The target is a fibronectin type-III domain of human receptor-type tyrosine-protein phosphatase mu.

Target sequence: PGAVPTESIQGSTFEEKIFLQWREPTQTYGVITLYEITYKAVSSFDPEIDLSNQSGRVSKLGNETHFLFFGLYPGTTYSFTIRASTAKGFGPPATNQFTTKISAPS

Starting minibinder, 84 residues: DEELDHFFYPINDNGEPRQMAILLVLYKGKYVVVIIEVGLEFAEEAEFDDEEKARKFFNKVVSIVKNNPDLKEKVRKAVKEARQ

Co-folded model of the target and the binder:
Amino acid sequence: PGAVPTESIQGSTFEEKIFLQWREPTQTYGVITLYEITYKAVSSFDPEIDLSNQSGRVSKLGNETHFLFFGLYPGTTYSFTIRASTAKGFGPPATNQFTTKISAPS
Amino acid sequence: DEELDHFFYPINDNGEPRQMAILLVLYKGKYVVVIIEVGLEFAEEAEFDDEEKARKFFNKVVSIVKNNPDLKEKVRKAVKEARQ
Repeated sequence: PGAVPTESIQGSTFEEKIFLQWREPTQTYGVITLYEITYKAVSSFDPEIDLSNQSGRVSKLGNETHFLFFGLYPGTTYSFTIRASTAKGFGPPATNQFTTKISAPS
Repeated sequence: DEELDHFFYPINDNGEPRQMAILLVLYKGKYVVVIIEVGLEFAEEAEFDDEEKARKFFNKVVSIVKNNPDLKEKVRKAVKEARQ
């Protein structure tokens, strides 16, 4: 299939969560059976956070275009890469970044 | 860690379409109901030790969303009551 449209990759951000949504590629070339999402922390406002272990991979069925990431660090920028797949394999990746909120004790 | 259920609802508030997402998840041994208005800074959550209680609350929030198009205050009230 084609790439997930980058502009469709949206993140609703919280202090320790990001709710990720996306849309199916405009040209699927078959039935989308799977989405693979990889994420990693790329920067944080807190210098004591070890970014090297803040990464992962999630698979979703082809009819699911959302995922809620829990357990994230506040004030931290995460890069999300999504690939759609048909029976013939994965298409090109699409990437976007979102930054969790900093705690608001005010 | 696992999503157990979800509900998405189109909301037309102030003439602009919006979407509510209500998720029931199992996270680190807790059942959590998360309520999000997508694209806005509205988010509430309630944790439960018992799946049946969490699912009952999830269904209550889904019902509120379906039956009440101006629902932020009512959802926040329900979450506050569940936290007590």

All structures and effects on binding described here are computed predictions, and none has been measured.

The first trial makes two replacements in the binder, V25→T in strand 2 and I36→A in strand 3. Neither original residue has a definable contact, because the starting design cannot be placed reliably on the target. The variant is predicted to bind more tightly and becomes the running best. T25 rests against target F70, and A36 against target F19. The smaller alanine may let the sheet approach the target's aromatic rings, although the trial does not separate the two replacements.

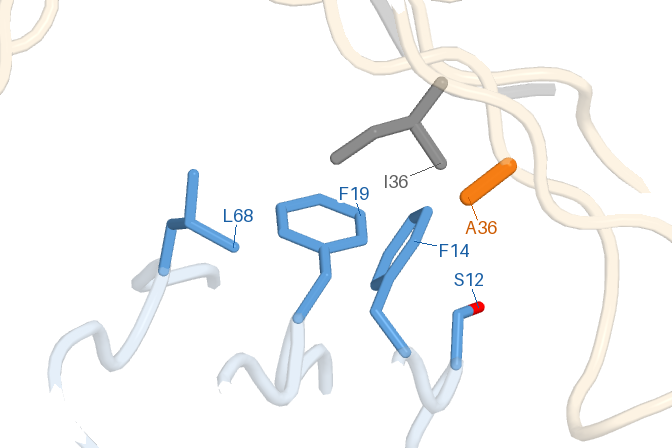
Binder I36→A near target S12, F14, F19 and L68, with the old side chain in gray, the new one in orange and the target's residues in blue. The close-ups each come from a single predicted structure, whose polar contacts are dashed; a bond that most other predictions lack is treated as absent in the text.

Trial 2 introduces E45→D in strand 4, where the binder's glutamate lies against target F14 and forms a salt bridge with target K17. Predicted binding tightens, and the replacement is kept. Aspartate preserves both interactions, while binder D1 gains contact with target F70. Being one methylene shorter, aspartate may hold the same charge near the lysine with less flexibility to lose.

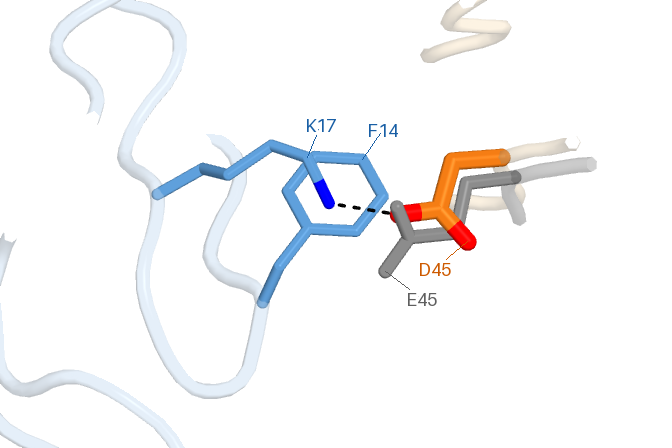
Binder E45→D beside target F14 and K17.

In trial 3, Y27→E replaces a strand 2 tyrosine that contacts target F70 and hydrogen-bonds to the backbone of target G71. The variant is predicted to bind more weakly and is set aside. E27 still meets F70 and forms a salt bridge with target K17. Elsewhere, binder K28 pairs with target E16 and the backbone of binder G39 bonds to target Q10, but binder E3 loses its hydrogen bond to target H66. The added polar contacts apparently do not repay the losses, perhaps because a carboxylate is costly to desolvate beside a phenyl ring.

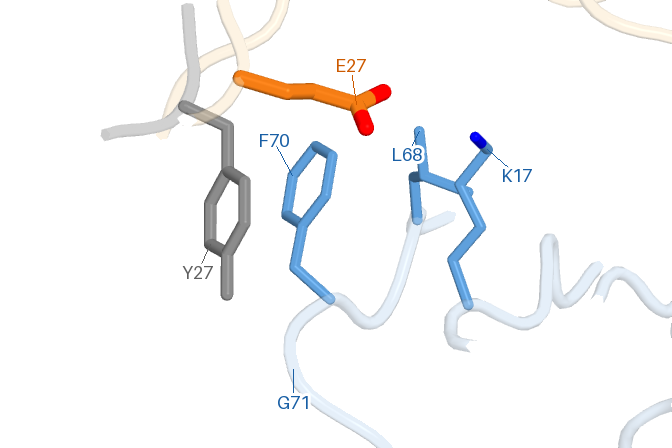
Binder Y27→E with target K17, L68, F70 and G71.

Trial 4 changes the same tyrosine, with its contacts to target F70 and G71, by Y27→N. Predicted binding is about the same, and the running best retains tyrosine. Asparagine keeps the contact with F70 but not the backbone hydrogen bond. Neither that bond nor the ring therefore seems essential, which points to charge as the likelier difficulty with glutamate.

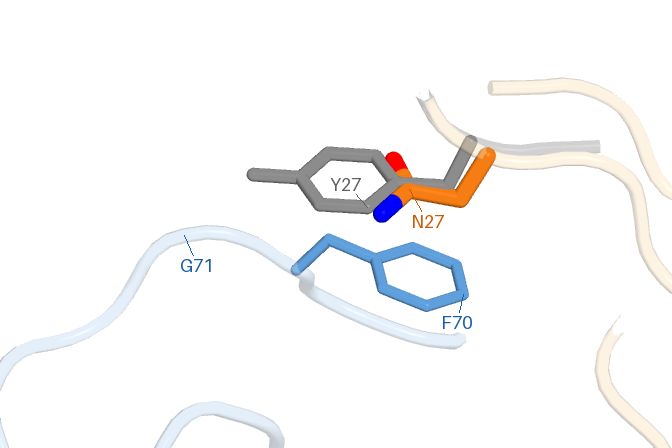
Binder Y27→N with target F70 and G71.

Trial 5 combines D1→S, at the binder's N-terminus against target F70, with A46→V, at a strand 4 position lacking a consistent target partner. Together they are predicted to give tighter binding, and both are carried forward. S1 stays against F70, V46 remains out of contact, and binder Y27 loses its bond to target G71. Removing a charge beside the aromatic ring could help, as could valine's preference for β-strands, but neither effect is isolated.

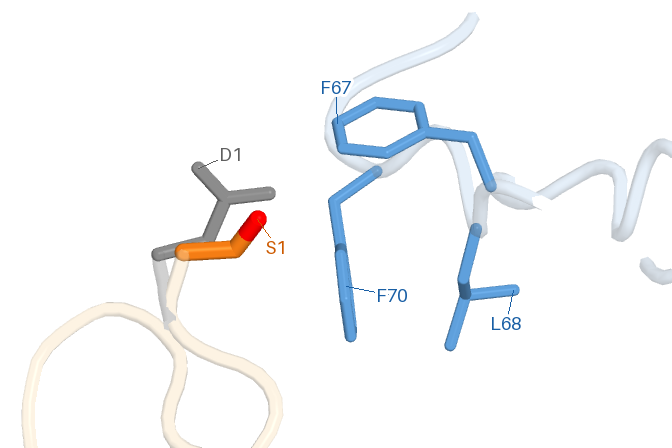
Binder D1→S near target F67, L68 and F70.

Trial 6 tests E3→M in strand 1, where the glutamate both lies against target H66 and hydrogen-bonds to it. This design is predicted to bind far more weakly, so E3 stays. Methionine still touches the histidine but makes no hydrogen bond, and binder V32 and V34 lose their contacts with target F70 and L68, respectively. The polar interaction may thus help position the whole sheet.

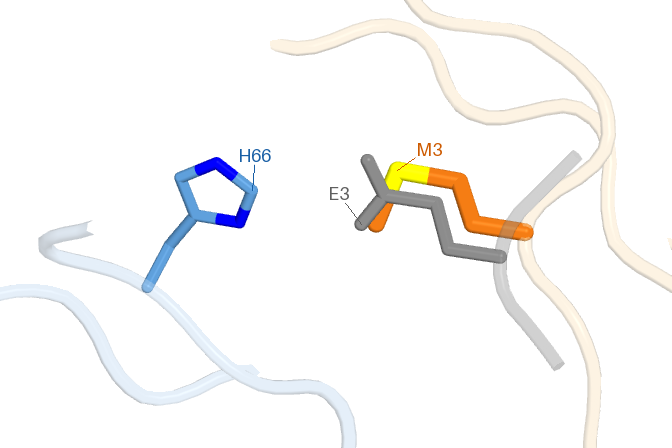
Binder E3→M beside target H66.

In trial 7, R18→Q alters a strand 2 arginine that has no persistent contact with the target. Weaker binding is predicted, and the running best stands. The glutamine only grazes target R23, and the contacts do not explain the result.

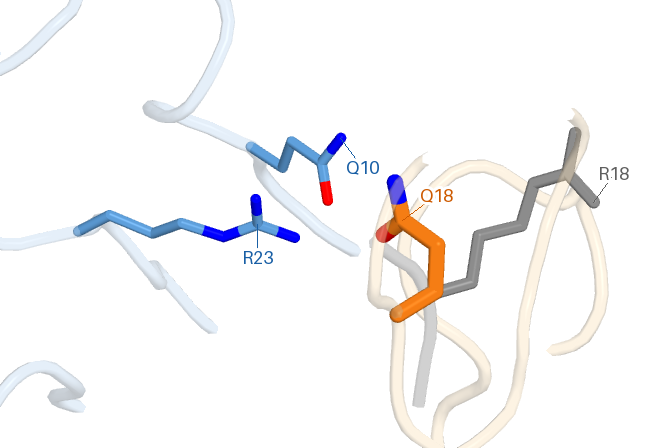
Binder R18→Q with target Q10 and R23.

Trial 8 brings together E16→V in strand 2, E44→Y in strand 4, and S63→D and K66→E in helix 1. Of these binder residues, only E44 reaches the target, brushing F14. Predicted binding is essentially unchanged, and none of the replacements is kept. Y44 is as marginal as the glutamate, the others stay off the interface, and binder D45 adds close contact with target K17. These peripheral positions seem tolerant, unless opposing effects cancel.

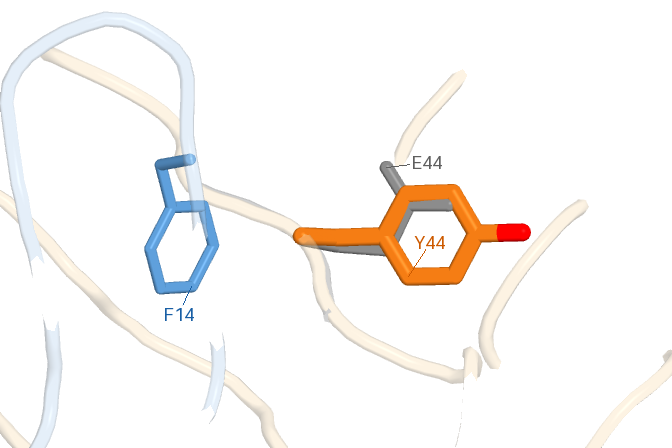
Binder E44→Y near target F14.

Trial 9 makes I35→R in strand 3, where the isoleucine has only a glancing contact with target F14. The variant is predicted to bind much more weakly and is discarded. R35 finds no lasting partner on the target. Binder S1 gains a hydrogen bond to the backbone of target L68, and the backbone of binder E41 bonds to target T13, while binder Q19 loses its bond to target Q21. Isoleucine may support the binder's own core, where a long charged side chain could distort the sheet.

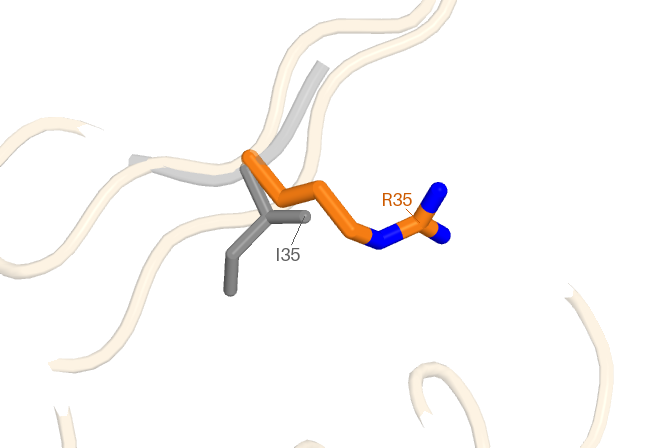
Binder I35→R, with no target residue near enough to be drawn.

Trial 10 pairs E44→D with D45→Y in strand 4. Binder E44 skims target F14, whereas D45 sits against that ring and forms the salt bridge to target K17. Far weaker binding is predicted, and neither replacement is retained. D44 still skims F14 and Y45 lies against it, but the salt bridge is gone. Given the apparent tolerance of binder position 44 in trial 8, the lost charge at 45 is the likelier cause, though it is not tested alone.

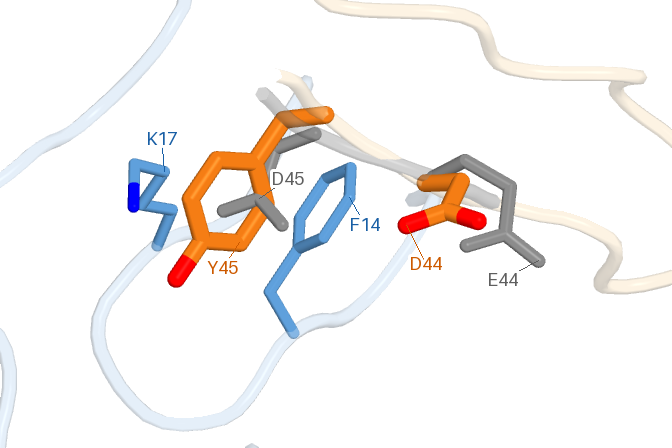
Binder D45→Y and E44→D with target F14 and K17.

Trial 11 comprises F8→M, P17→D, E41→H and E44→P. Binder F8 in strand 1 contacts target F19 and H66, and P17 in strand 2 contacts target R23. The binder's loop residue E41 and strand residue E44 lightly touch target K101 and F14, respectively. The combination is predicted to bind more weakly and is dropped. M8 keeps only target F19, D17 and H41 disengage, and P44 remains marginal. Binder H6 now meets target H66, but binder Q19 loses its bond to target Q21 and binder D45 parts from target F14. Loss of the phenyl ring and a proline within strand 4 are both plausible contributors.

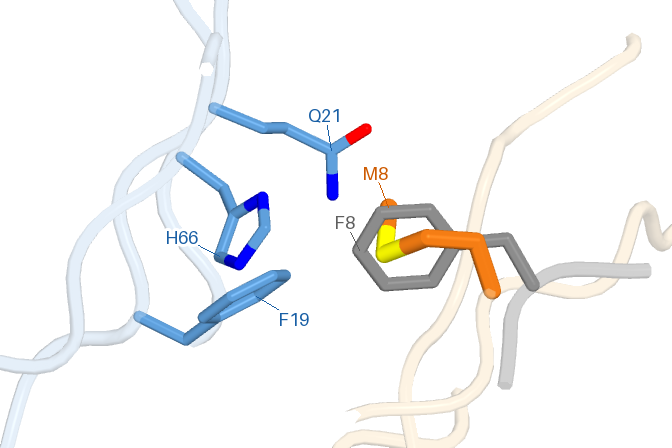
Binder F8→M among target F19, Q21 and H66.

Trial 12 restores two starting residues through T25→V and D45→E. In the running best, T25 contacts target F70, and D45 engages target F14 and K17. Predicted binding weakens greatly, so both are left in place. V25 still meets F70, E45 keeps F14 and the salt bridge while also lying along K17, and binder E47 adds a salt bridge to that lysine. The contacts alone do not account for the decline. It agrees with the preference for aspartate in trial 2 and suggests that geometry matters more than additional ion pairs, although the share due to valine is unknown.

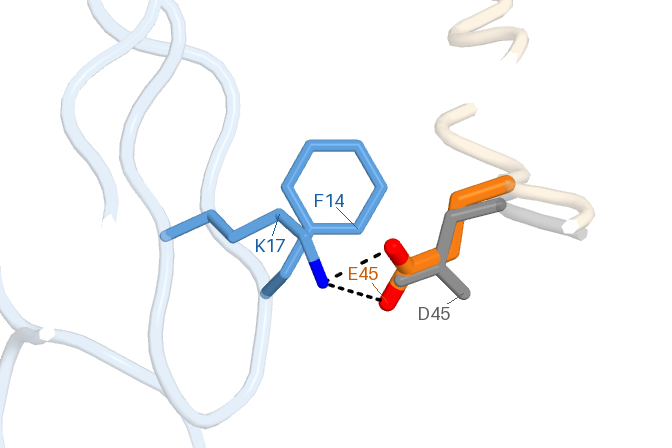
Binder D45→E beside target F14 and K17.

In trial 13, K80→E reverses a charge in the binder's helix 2, away from the interface. The variant is predicted to bind about as tightly as the running best and is not adopted. E80 likewise does not engage the target, which probably explains the indifference.

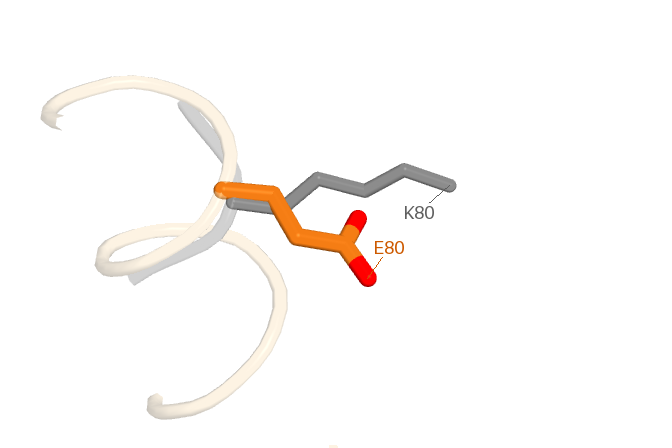
Binder K80→E, with no target residue within drawing range.

Trial 14 introduces E16→K in strand 2, L40→M in a loop, and F58→Y and V62→K in helix 1. None of these binder positions has a regular target partner. The design is predicted to bind more tightly and becomes the running best. The new side chains also stay off the target, while binder H6 gains contact with target H66. An indirect effect on the binder's shape or charge is possible, but it cannot be assigned to any one replacement.

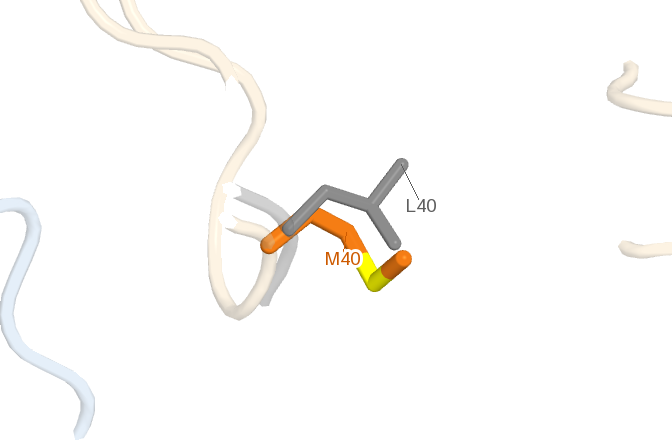
Binder L40→M, with no target residue close enough to appear.

Trial 15 makes V32→T and E37→M in strand 3, where V32 rests on target F70 and E37 just reaches target S12. The pair is predicted to weaken binding and is not kept. T32 leaves F70 and only brushes target K17, while M37 remains at the edge of S12. Exchanging a methyl group for a hydroxyl may spoil a hydrophobic contact, though a contribution from methionine cannot be excluded.

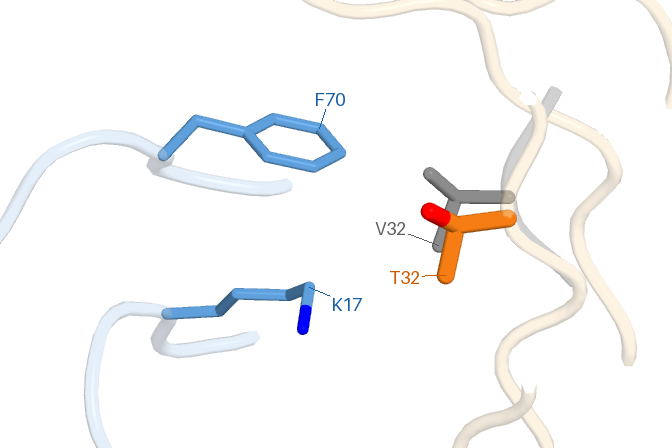
Binder V32→T with target K17 and F70.

Trial 16 applies R18→Q again, now to a running best that carries the replacements of trial 14. The arginine still has no stable contact with the target. This time tighter binding is predicted, and glutamine is carried forward. Q18 has no target partner either, so the contacts leave the reversal unexplained. The nearby change at binder position 16 could alter its electrostatic surroundings, or the difference could reflect variability in the predictions.

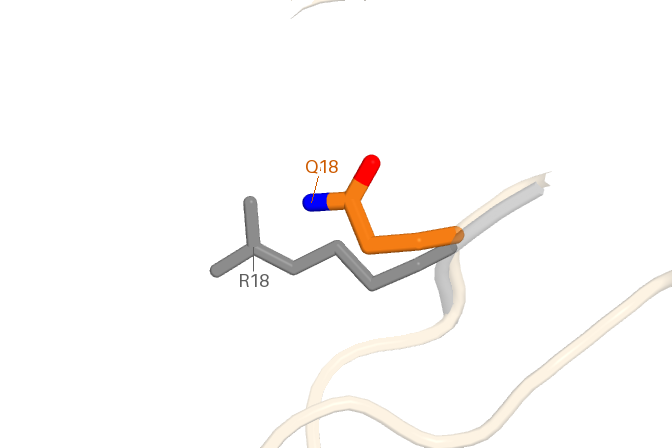
Binder R18→Q, with no target residue near enough to be shown.

Trial 17 places V61→A and S63→D in the binder's helix 1, at positions clear of the target. Predicted binding hardly differs, and the running best is unchanged. Neither new residue reaches the interface, consistent with a helix that mainly supports the binding sheet.

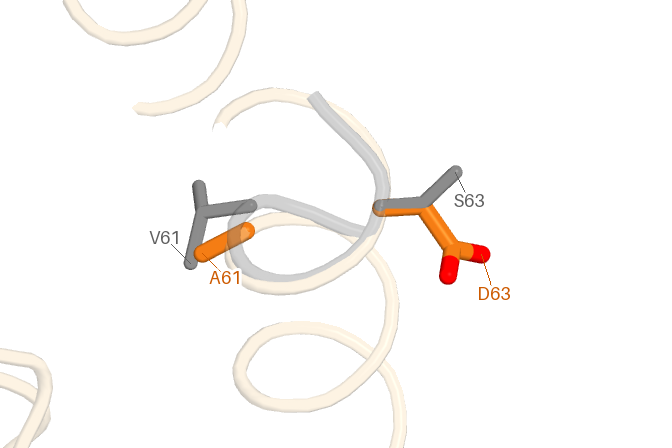
Binder V61→A and S63→D, with no target residue close enough to be drawn.

Trial 18 combines F8→L in strand 1 with A43→L in strand 4. Binder F8 spans target F19 and H66, and A43 sits against target F14. The variant is predicted to bind far more weakly and is set aside. L8 loses F19 and scarcely reaches H66, whereas L43 contacts target S12 as well as F14. As in trial 11, removing the binder's phenyl ring may leave this patch poorly covered, but the bulkier residue at 43 could also hold the surfaces apart.

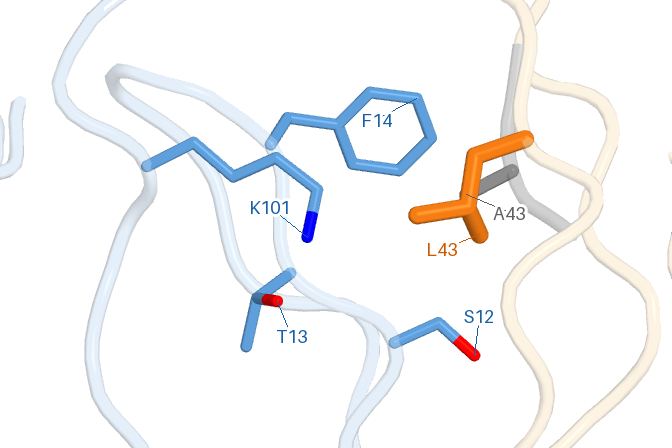
Binder A43→L among target S12, T13, F14 and K101.

In trial 19, V32→I enlarges the strand 3 valine that lies against target F70. Binding is predicted to be much the same, and valine is retained. Isoleucine makes only light contact with target K17 and F70, suggesting that the extra carbon is accommodated without improving the fit.

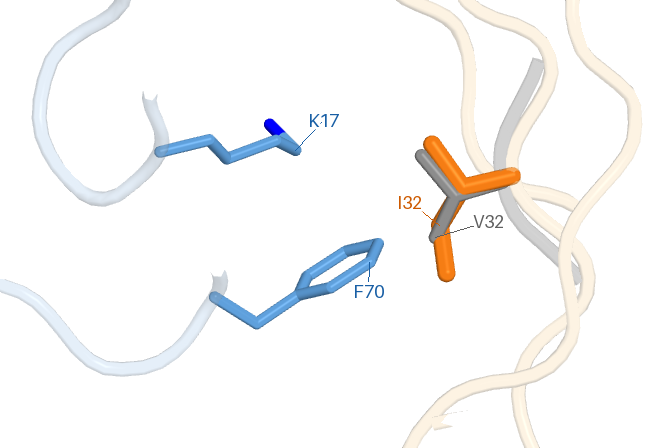
Binder V32→I with target K17 and F70.

The best design overall is that of trial 16, which carries D1→S, E16→K, R18→Q, V25→T, I36→A, L40→M, E45→D, A46→V, F58→Y and V62→K. It is predicted to bind far more tightly than the starting design, and its interface is modelled with confidence.

Final sequence: SEELDHFFYPINDNGKPQQMAILLTLYKGKYVVVIAEVGMEFAEDVEFDDEEKARKFYNKVKSIVKNNPDLKEKVRKAVKEARQ

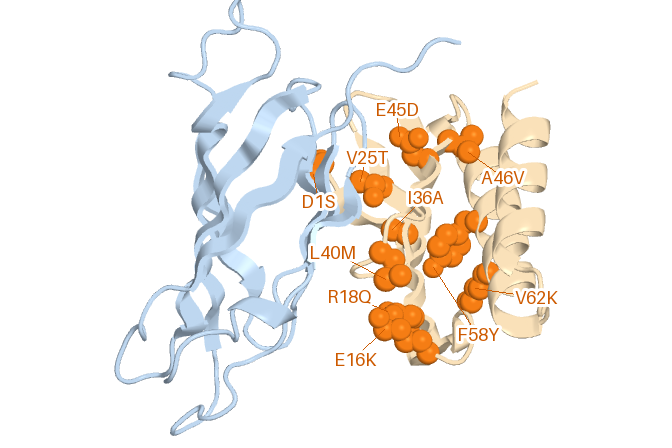
The final complex, with the target in pale blue, the binder in pale orange and the side chains that differ from the start as orange spheres.

For this target, the predictions favor a β-sheet that covers the hydrophobic patch formed by target F14, F19, L68 and F70. Binder F8, A21 and L23 cover target F19, binder L23 and V34 meet target L68, and binder V34, A43 and D45 lie against target F14. Binder S1, T25, Y27 and V32 surround target F70, while binder V38 reaches target Q10 and Q21. Uncharged side chains appear to suit the F70 site, with tyrosine or asparagine at binder position 27 and valine or isoleucine at 32. Phenylalanine at binder position 8, threonine at 25 and alanine at 36 and 43 also seem favored, although that evidence comes from combined replacements.

Around this patch, the predictions favor a short acidic side chain at binder position 45 to pair with target K17, and a hydrogen-bonding glutamate at position 3 for target H66, which binder H6 and F8 also contact. They disfavor giving up either polar interaction, placing glutamate at binder position 27, or exchanging the hydrophobic residue at 35 for arginine. Additional salt bridges and hydrogen bonds do not by themselves improve predicted binding, so a design is best built around a close fit to the aromatic patch and its flanking lysine and histidine.